# Side-chain substitutions in a minibinder against a bacterial signal recognition particle protein

The target, a bacterial protein annotated as RNA signal recognition particle, possibly a single domain: MSEYVDGFVIPVPKENIEKYEEIATKAGEIWKEYGALDYRETLLDDPTSPDLVSFLNLAGAKEGETVAFSWITYESKEHRDSVNEKVMADPRINEMCGVEEVFDCKRMAYGGFETLVHISRNKI

The starting binder, 94 residues long: GKLTKEDVVEFFKSFGFFFPMFLDILLRKARKLGSPGEPVLKEARRVFRESGNDAAYQYLADHLDEIDLLDLLDAFPTKNPAILEFKDRYRASR

Structure prediction before any mutation:
């Protein structure tokens, strides 16, 4: 069984980055607790390559927004489904969500990916 | 107490930006169980994609009777107070 990945591309208002990081940290601890292999949140830093197709464009980022490129890895699709059910059943998920939107969920790209190739450096 | 449409909206809204993941889980469970609510959940996902969170919450509230939502929620662990309280109110409203 190959590893499985949930991938996210999210336009995030720059003024909300601190709150985004706070929520992402809490979320990441919950996913880790239920067995996710890795939880990574990253922000677009270098958008200056030839601008034919960019993460800003892919995310539909507006003026004043940046892009989070994030992923969660799992042992398999079955493991991912199990972890996500446990996470969504954990009351901390509801507790960390306030009435204010940190980003517009309609504009979040989210989906599951089967690992096609995985190459990593050996660990000592 | 009685379950209002506003209560249904607030239930789904309580998942915040996790709502699309929650909706996808409900849809997968509906498919696995052969639930009559699957078409409504698929439509709610389309409404979310085209019109955003609030529109999807309202759509689910407006079509709650067409979803066998209690059966889908019974397939979740029972420890989450938001889910448990909603299930209790839903049963009381039937």
């Amino acid at each position: 069984m190959s590893e499985y990945v949930d991938g996210f591309v999210i336009p995030v208002p720059k003024e909300n980055i601190e709150k985004y990081e706070e929520i992402a940290t809490k979320a990441g601890e919950i996913w880790k607790e239920y067995g996710a292999l890795d939880y990574r949140e990253t922000l677009l830093d270098d958008p200056t390559s030839p601008d034919l197709v960019s993460f800003l464009n892919l995310a539909g980022a507006k003026e004043g927004e940046t892009v989070a490129f994030s992923w969660i890895t799992y042992e398999s699709k079955e493991h991912r489904d199990s972890v996500n059910e446990k996470v969504m059943a954990d009351p901390r998920i509801n507790e960390m969500c306030g009435v204010e939107e940190v980003f517009d969920c309609k504009r979040m790209a989210y989906g599951g990916f089967e690992t096609l190739v995985h190459i990593s450096r050996n660990k000592i | 107490g009685k379950l209002t449409k506003e209560d249904v909206v607030e239930f789904f809204k309580s998942f915040g930006f996790f709502f699309p993941m929650f909706l996808d889980i409900l849809l997968r469970k509906a498919r696995k169980l052969g639930s009559p609510g699957e078409p409504v959940l698929k439509e709610a996902r389309r409404v979310f994609r085209e019109s955003g969170n609030d529109a999807a919450y309202q759509y689910l509230a407006d079509h709650l009777d067409e979803i066998d939502l209690l059966d889908l929620l019974d397939a979740f662990p029972t420890k989450n107070p938001a889910i448990l309280e909603f299930k209790d109110r839903y049963r009381a409203s039937r």

The site included a nonpolar patch around target W31, M88, I93, M96 and C97, bordered by D81, E85, N94 and K106. The binder faced it with its second helix and neighbouring segments. No experiments back what follows: structures and binding outcomes alike were predictions. Each round was built on, and compared with, the best design so far, the current lead.

## 1. Position 18

We begin with F to R at position 18, in the binder's second helix. The phenylalanine lay against target W31, M88, I93, M96 and C97. Computed binding went down sharply. Arginine still reached W31, M88 and I93 but lost the other partners, and its charge was probably costly in such oily surroundings.

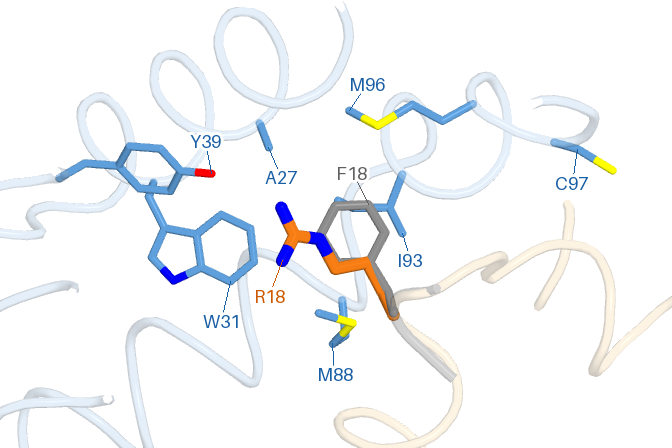
F to R at position 18 with target W31, M88, I93, M96 and C97; in the close-ups the old side chain is gray, the new one orange and the target's residues blue. Each close-up shows one of several predicted models, with close polar atoms joined by dashes; the text counts only contacts that most of the models share.

## 2. Position 80

Next came N to M at position 80, a loop residue that touched target A89 and P91 and hydrogen-bonded to N94. The result was a poorer predicted binder. Methionine rested on P91 and N94 without the hydrogen bond, a plausible cause, though packing also shifted at binder F17, F22 and I25.

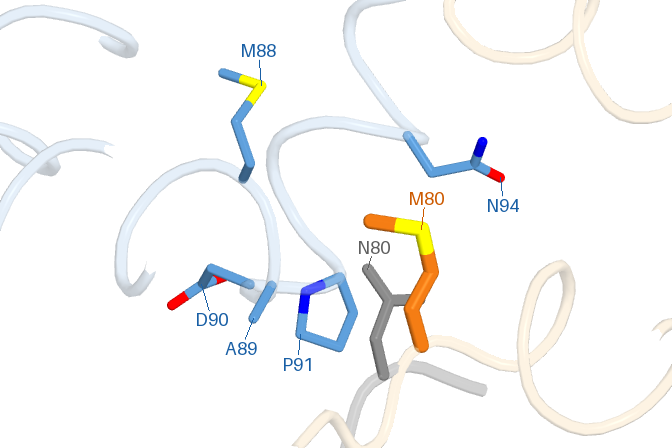
N to M at position 80, near target A89, P91 and N94.

## 3. Position 48

In the third helix, F to L at position 48 replaced a ring that leaned on target C105 and K106. This design came out behind in the prediction. Leucine made no lasting contact, and binder F17 and F18 lost touch with target C105 and C97, respectively. Being nonpolar was apparently not enough without the ring's reach.

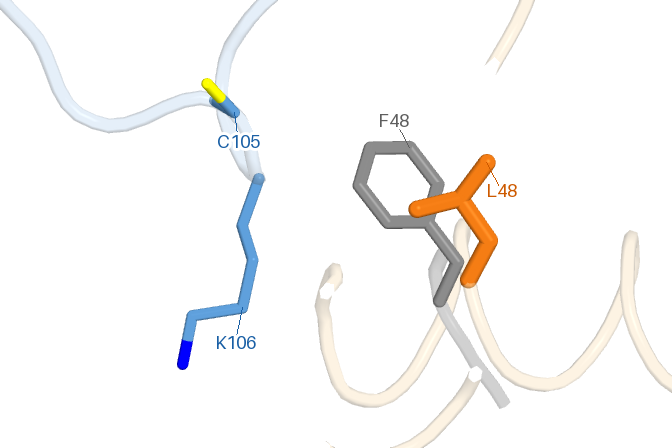
F to L at position 48, with target C105 and K106.

## 4. Position 21

The substitution M to N at position 21 altered a second-helix residue nestled among target F8, W31, M88 and Y110. It was predicted to impair binding. Asparagine kept only M88 and Y110, suggesting that a short, polar amide could not fill this aromatic recess as flexible methionine had.

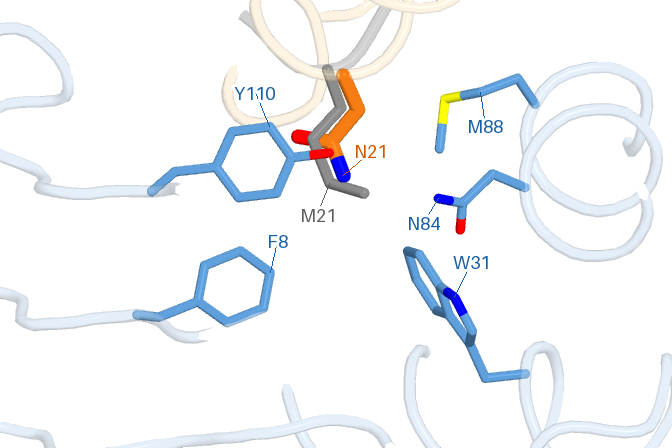
M to N at position 21, among target F8, W31, M88 and Y110.

## 5. Position 25

One helical turn along, I to V at position 25 trimmed a side chain that sat on target N84, E85 and M88. Computed binding went up, and this became the current lead. Valine kept the same partners, so the contacts did not explain the gain; perhaps the smaller residue fitted more easily.

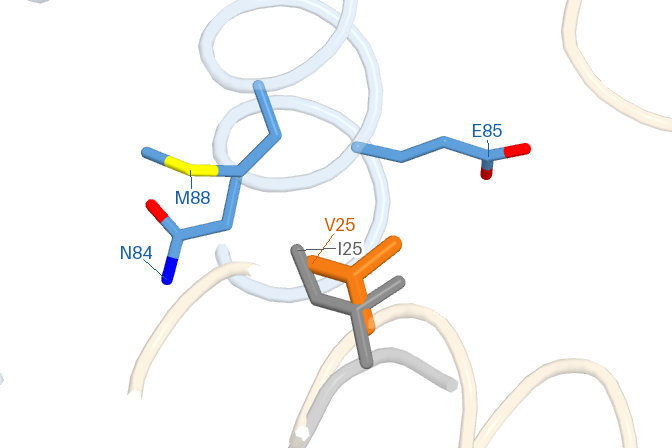
I to V at position 25, against target N84, E85 and M88.

## 6. Position 29

Further along that helix came K to R at position 29, where lysine lay against target E85 and formed a salt bridge with it. Predicted binding was essentially unchanged, and lysine stayed. Arginine preserved the bridge, as one might expect from another long, positive side chain.

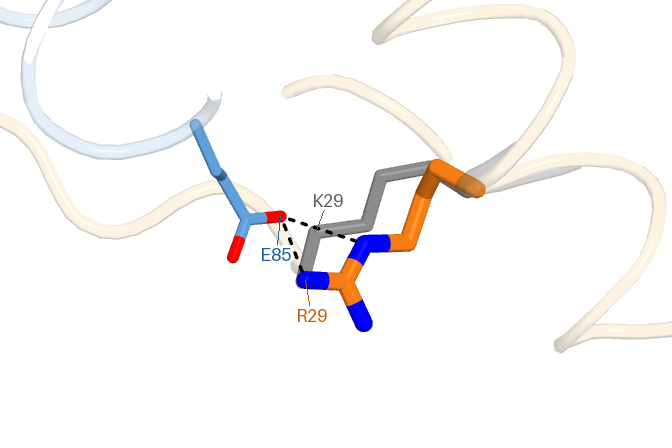
K to R at position 29, beside target E85.

## 7. Position 77

This round made P to I at position 77, a loop residue that only grazed target E85 and A89. The design came out level in the prediction and was set aside. Isoleucine merely brushed A89, so the position seemed peripheral, although binder I83 did gain contact with A89.

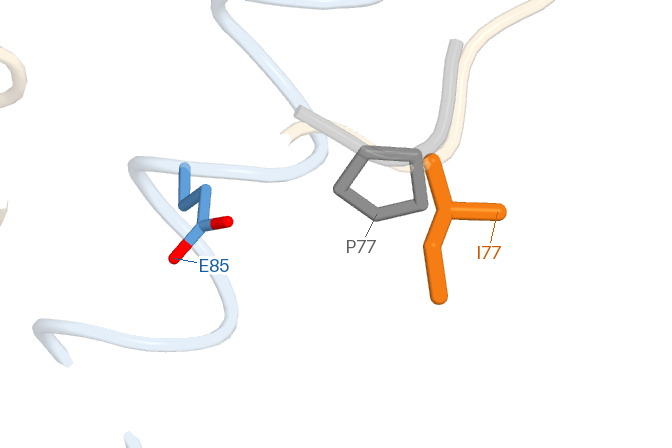
P to I at position 77, near target E85.

## 8. Positions 48 and 80

Here F to E at position 48 was paired with N to H at position 80. The old ring had covered target C105 and K106, while the asparagine had touched A89 and P91 and hydrogen-bonded to N94. The pair fell far behind in the prediction. Glutamate found no stable partner, whereas histidine retained the hydrogen bond and packing and added D90. Given round 3, losing the ring was the likelier cause, but the effects were not separated.

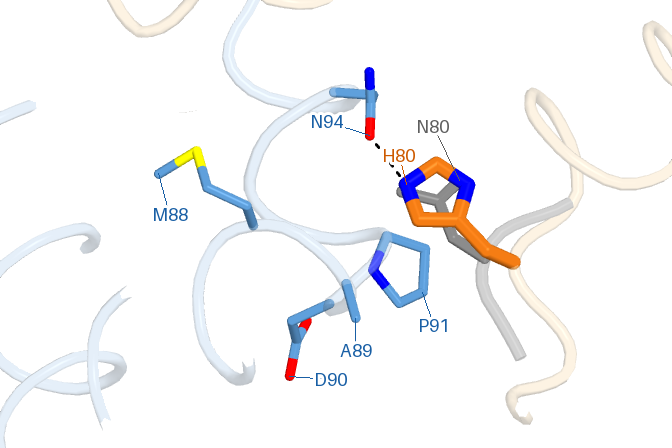
N to H at position 80, with target A89, D90, P91 and N94.

## 9. Position 15

In the first helix, F to L at position 15 replaced a ring resting on target N94. The outcome was a much poorer predicted binder. Leucine had no persistent contact, and neighbouring binder S14 lost its hydrogen bonds to N94. The ring may have been holding the end of this helix in position.

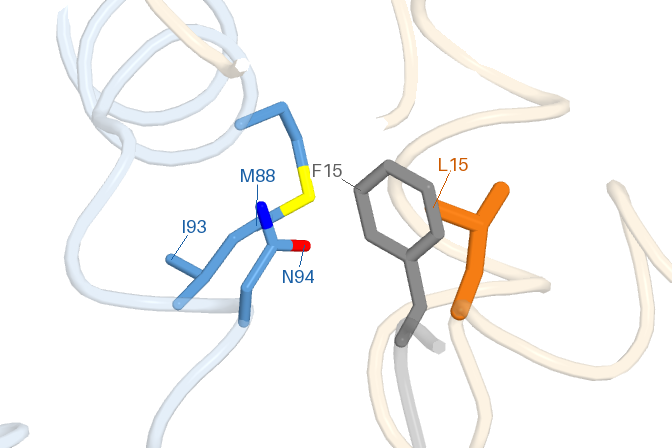
F to L at position 15, near target M88, I93 and N94.

## 10. Position 18

With F to V at position 18, the ring in the target's nonpolar patch around W31 gave way to a small branched group. The design was inferior by the computed score. Valine reached only M88 and C97. Together with round 1, this suggested that the pocket needed both bulk and nonpolar character.

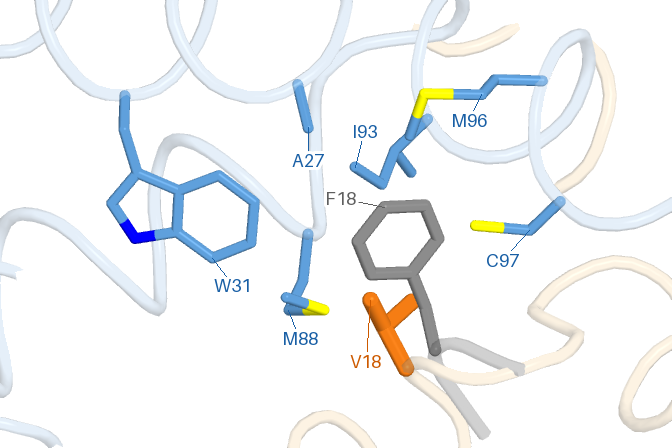
F to V at position 18, with target W31, M88, I93, M96 and C97.

## 11. Positions 17 and 75

This round combined F to I at position 17, in a loop, with A to R at position 75, in the fifth helix. The phenylalanine had contacted target I23, F103 and C105; the alanine had skimmed E85. The combination came out ahead in the prediction, and both substitutions entered the current lead. Isoleucine kept only F103, arginine had no regular partner, and binder F18 gained target A27. A smaller neighbour may have let F18 settle in, but neither substitution was tested alone.

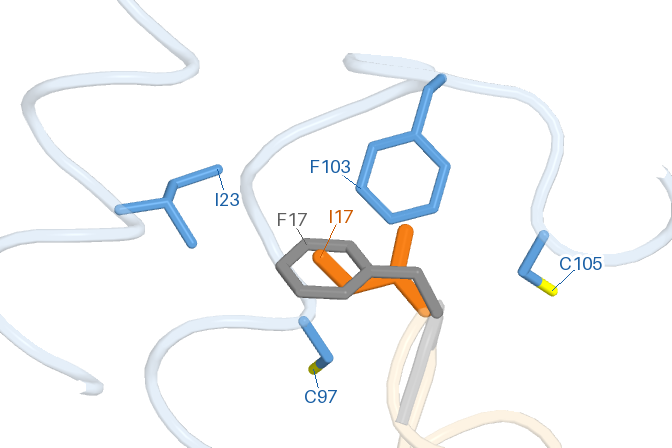
F to I at position 17, with target I23, F103 and C105.

## 12. Positions 15 and 49

Then came F to H at position 15 with R to M at position 49, in the third helix. The ring had rested on target N94, and the arginine had just reached K106. Together they were predicted to impair binding. Histidine only skimmed M88, N94 and C97, methionine stayed marginal at K106, and binder F18 lost target A27. This fitted a preference for phenylalanine at 15, though position 49 could have contributed.

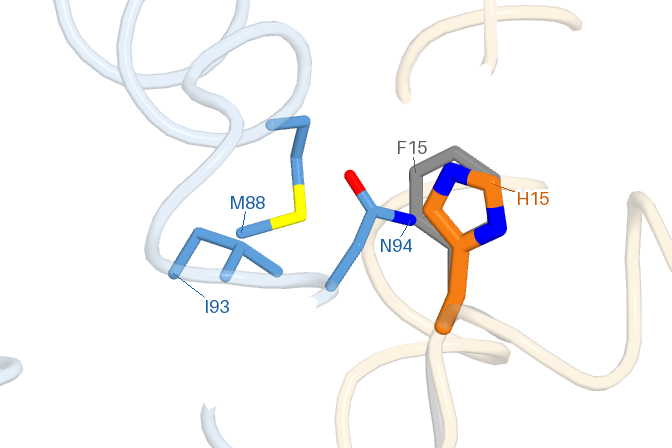
F to H at position 15, near target M88, I93 and N94.

## 13. Positions 29 and 54

The substitution K to L at position 29 accompanied D to E at position 54, in the fourth helix. The lysine had been paired with target E85, while the aspartate had no regular contact. Computed binding hardly moved, and neither was kept. Leucine scarcely met E85 and glutamate remained unengaged, hinting that the lost salt bridge was worth little.

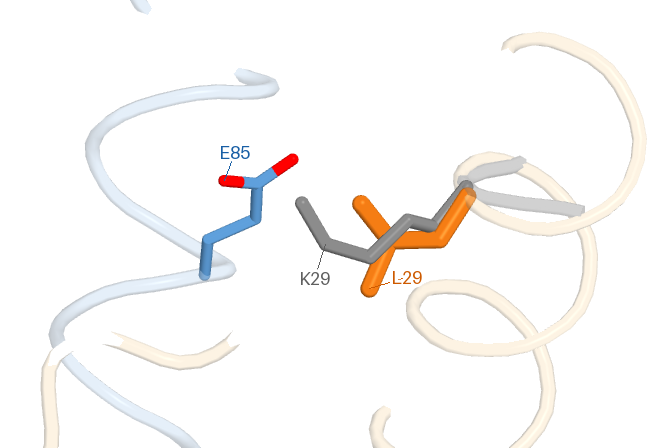
K to L at position 29, beside target E85.

## 14. Position 29

On its own, K to A at position 29 removed most of the side chain that bridged to target E85. The prediction was a tie, leaving the current lead in place. Alanine made no sustained contact, so the bridge looked dispensable, perhaps because water competes well for exposed charges.

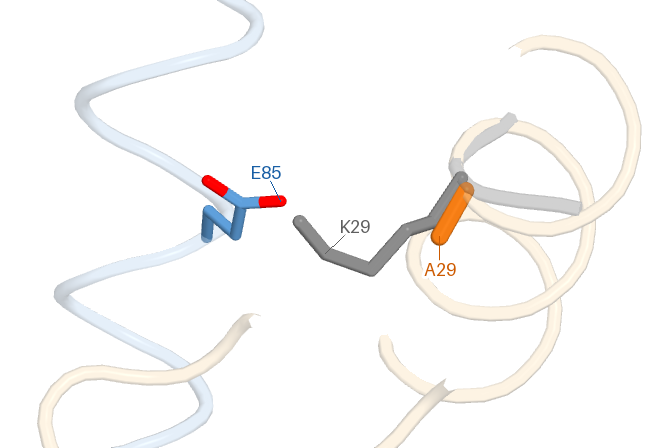
K to A at position 29, with target E85.

## 15. Positions 17 and 22

Here I to T at position 17 joined F to Y at position 22, in the second helix. The old residues had touched target F103 and M88, respectively. Predicted binding stayed about the same, and the pair was not adopted. Threonine lightly brushed C97, F103 and C105, while tyrosine held on to M88. Both positions seemed to tolerate a hydroxyl, unless opposing effects cancelled.

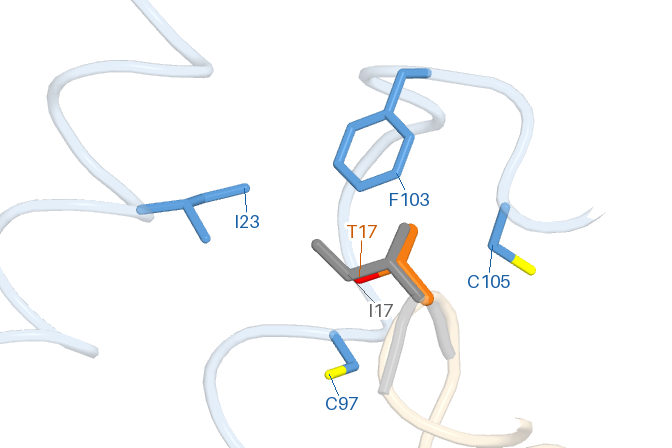
I to T at position 17, with target C97, F103 and C105.

## 16. Positions 25 and 78

This round paired V to Y at position 25 with T to I at position 78. Valine had sat on target N84 and E85, and the loop threonine had hydrogen-bonded to the backbone of A89. Computed binding went down. Tyrosine packed against and hydrogen-bonded to E85, while isoleucine exchanged the backbone bond for contact with target Y34 and K86. Binder R28 also lost its salt bridge to target D81. Crowding at 25, the missing hydroxyl at 78, or both could have been responsible.

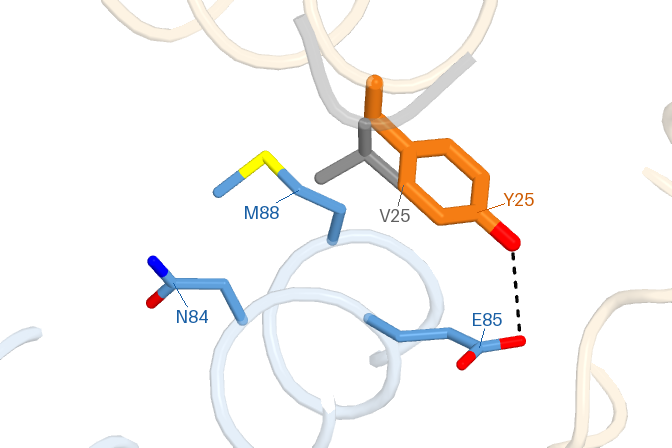
V to Y at position 25, against target N84, E85 and M88.

## 17. Positions 22 and 82

The substitution F to M at position 22 came with A to G at position 82, in the sixth helix. The ring had lain on target M88, and the alanine had grazed N94. This was a poorer predicted binder. Methionine kept M88, but glycine made no stable contact, and binder F15, T78 and N80 lost interactions with target N94 or A89. Glycine may have loosened the helix and adjoining loop, though losing the ring could also have mattered.

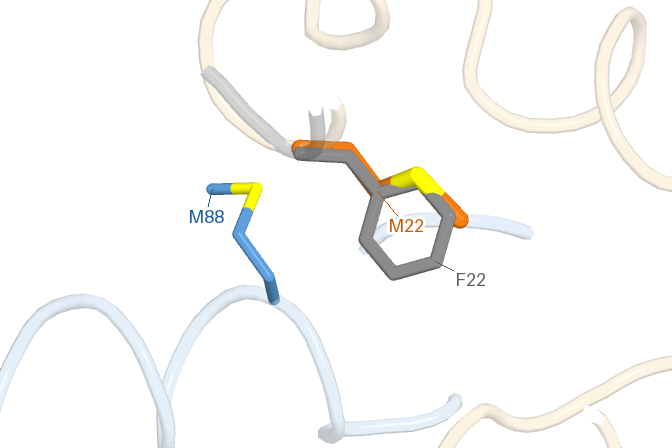
F to M at position 22, beside target M88.

## 18. Position 76

The substitution F to M at position 76 changed a loop residue that made only glancing contact with target E85 and A89. It was predicted to improve binding and became the current lead. Methionine packed against both residues, probably because its flexible chain could follow a surface that the rigid ring could not.

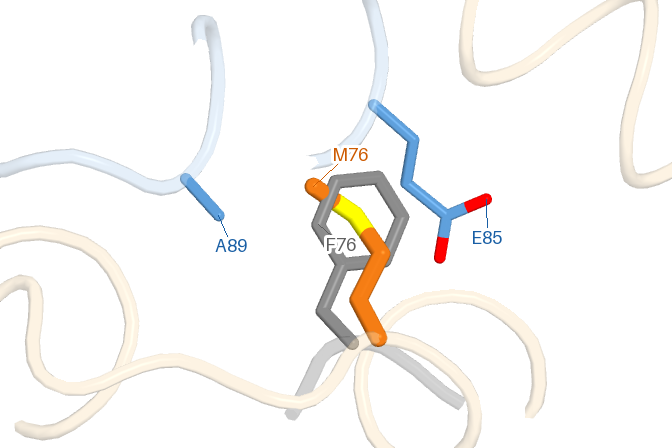
F to M at position 76, with target E85 and A89.

## What this target wanted

The best design overall came from round 18 and carried I17, V25, R75 and M76. It finished far ahead of the start in the prediction, with a confidently modelled interface.

Its sequence: GKLTKEDVVEFFKSFGIFFPMFLDVLLRKARKLGSPGEPVLKEARRVFRESGNDAAYQYLADHLDEIDLLDLLDRMPTKNPAILEFKDRYRASR

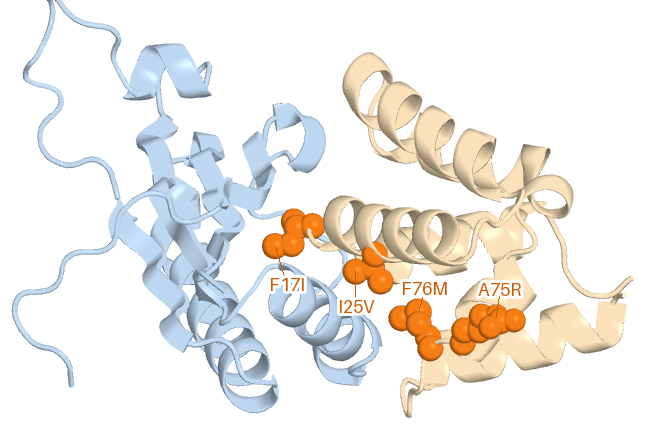
The whole final complex, with the target pale blue, the binder pale orange and the side chains that differ from the start as orange spheres.

The predictions favored a nonpolar core, with binder F18 filling the pocket around target W31 and M88, and M21 reaching target F8 and Y110. They also favored phenylalanine at 15, beside target N94, and at 48, over target C105 and K106, where leucine was no replacement. Along the target helix bearing E85, they preferred compact valine at 25 and flexible methionine at 76. Isoleucine at 17 and arginine at 75 were supported only as a pair.

At the rim, the favored designs kept hydrogen bonds from binder S14 and N80 to target N94, and from binder T78 to the target's A89 backbone. Positions 29 and 77 were forgiving. The predictions argued against charge or a small side chain at 18, a short polar residue at 21 and methionine at 80, and, less certainly, against bulk at 25 and glycine at 82.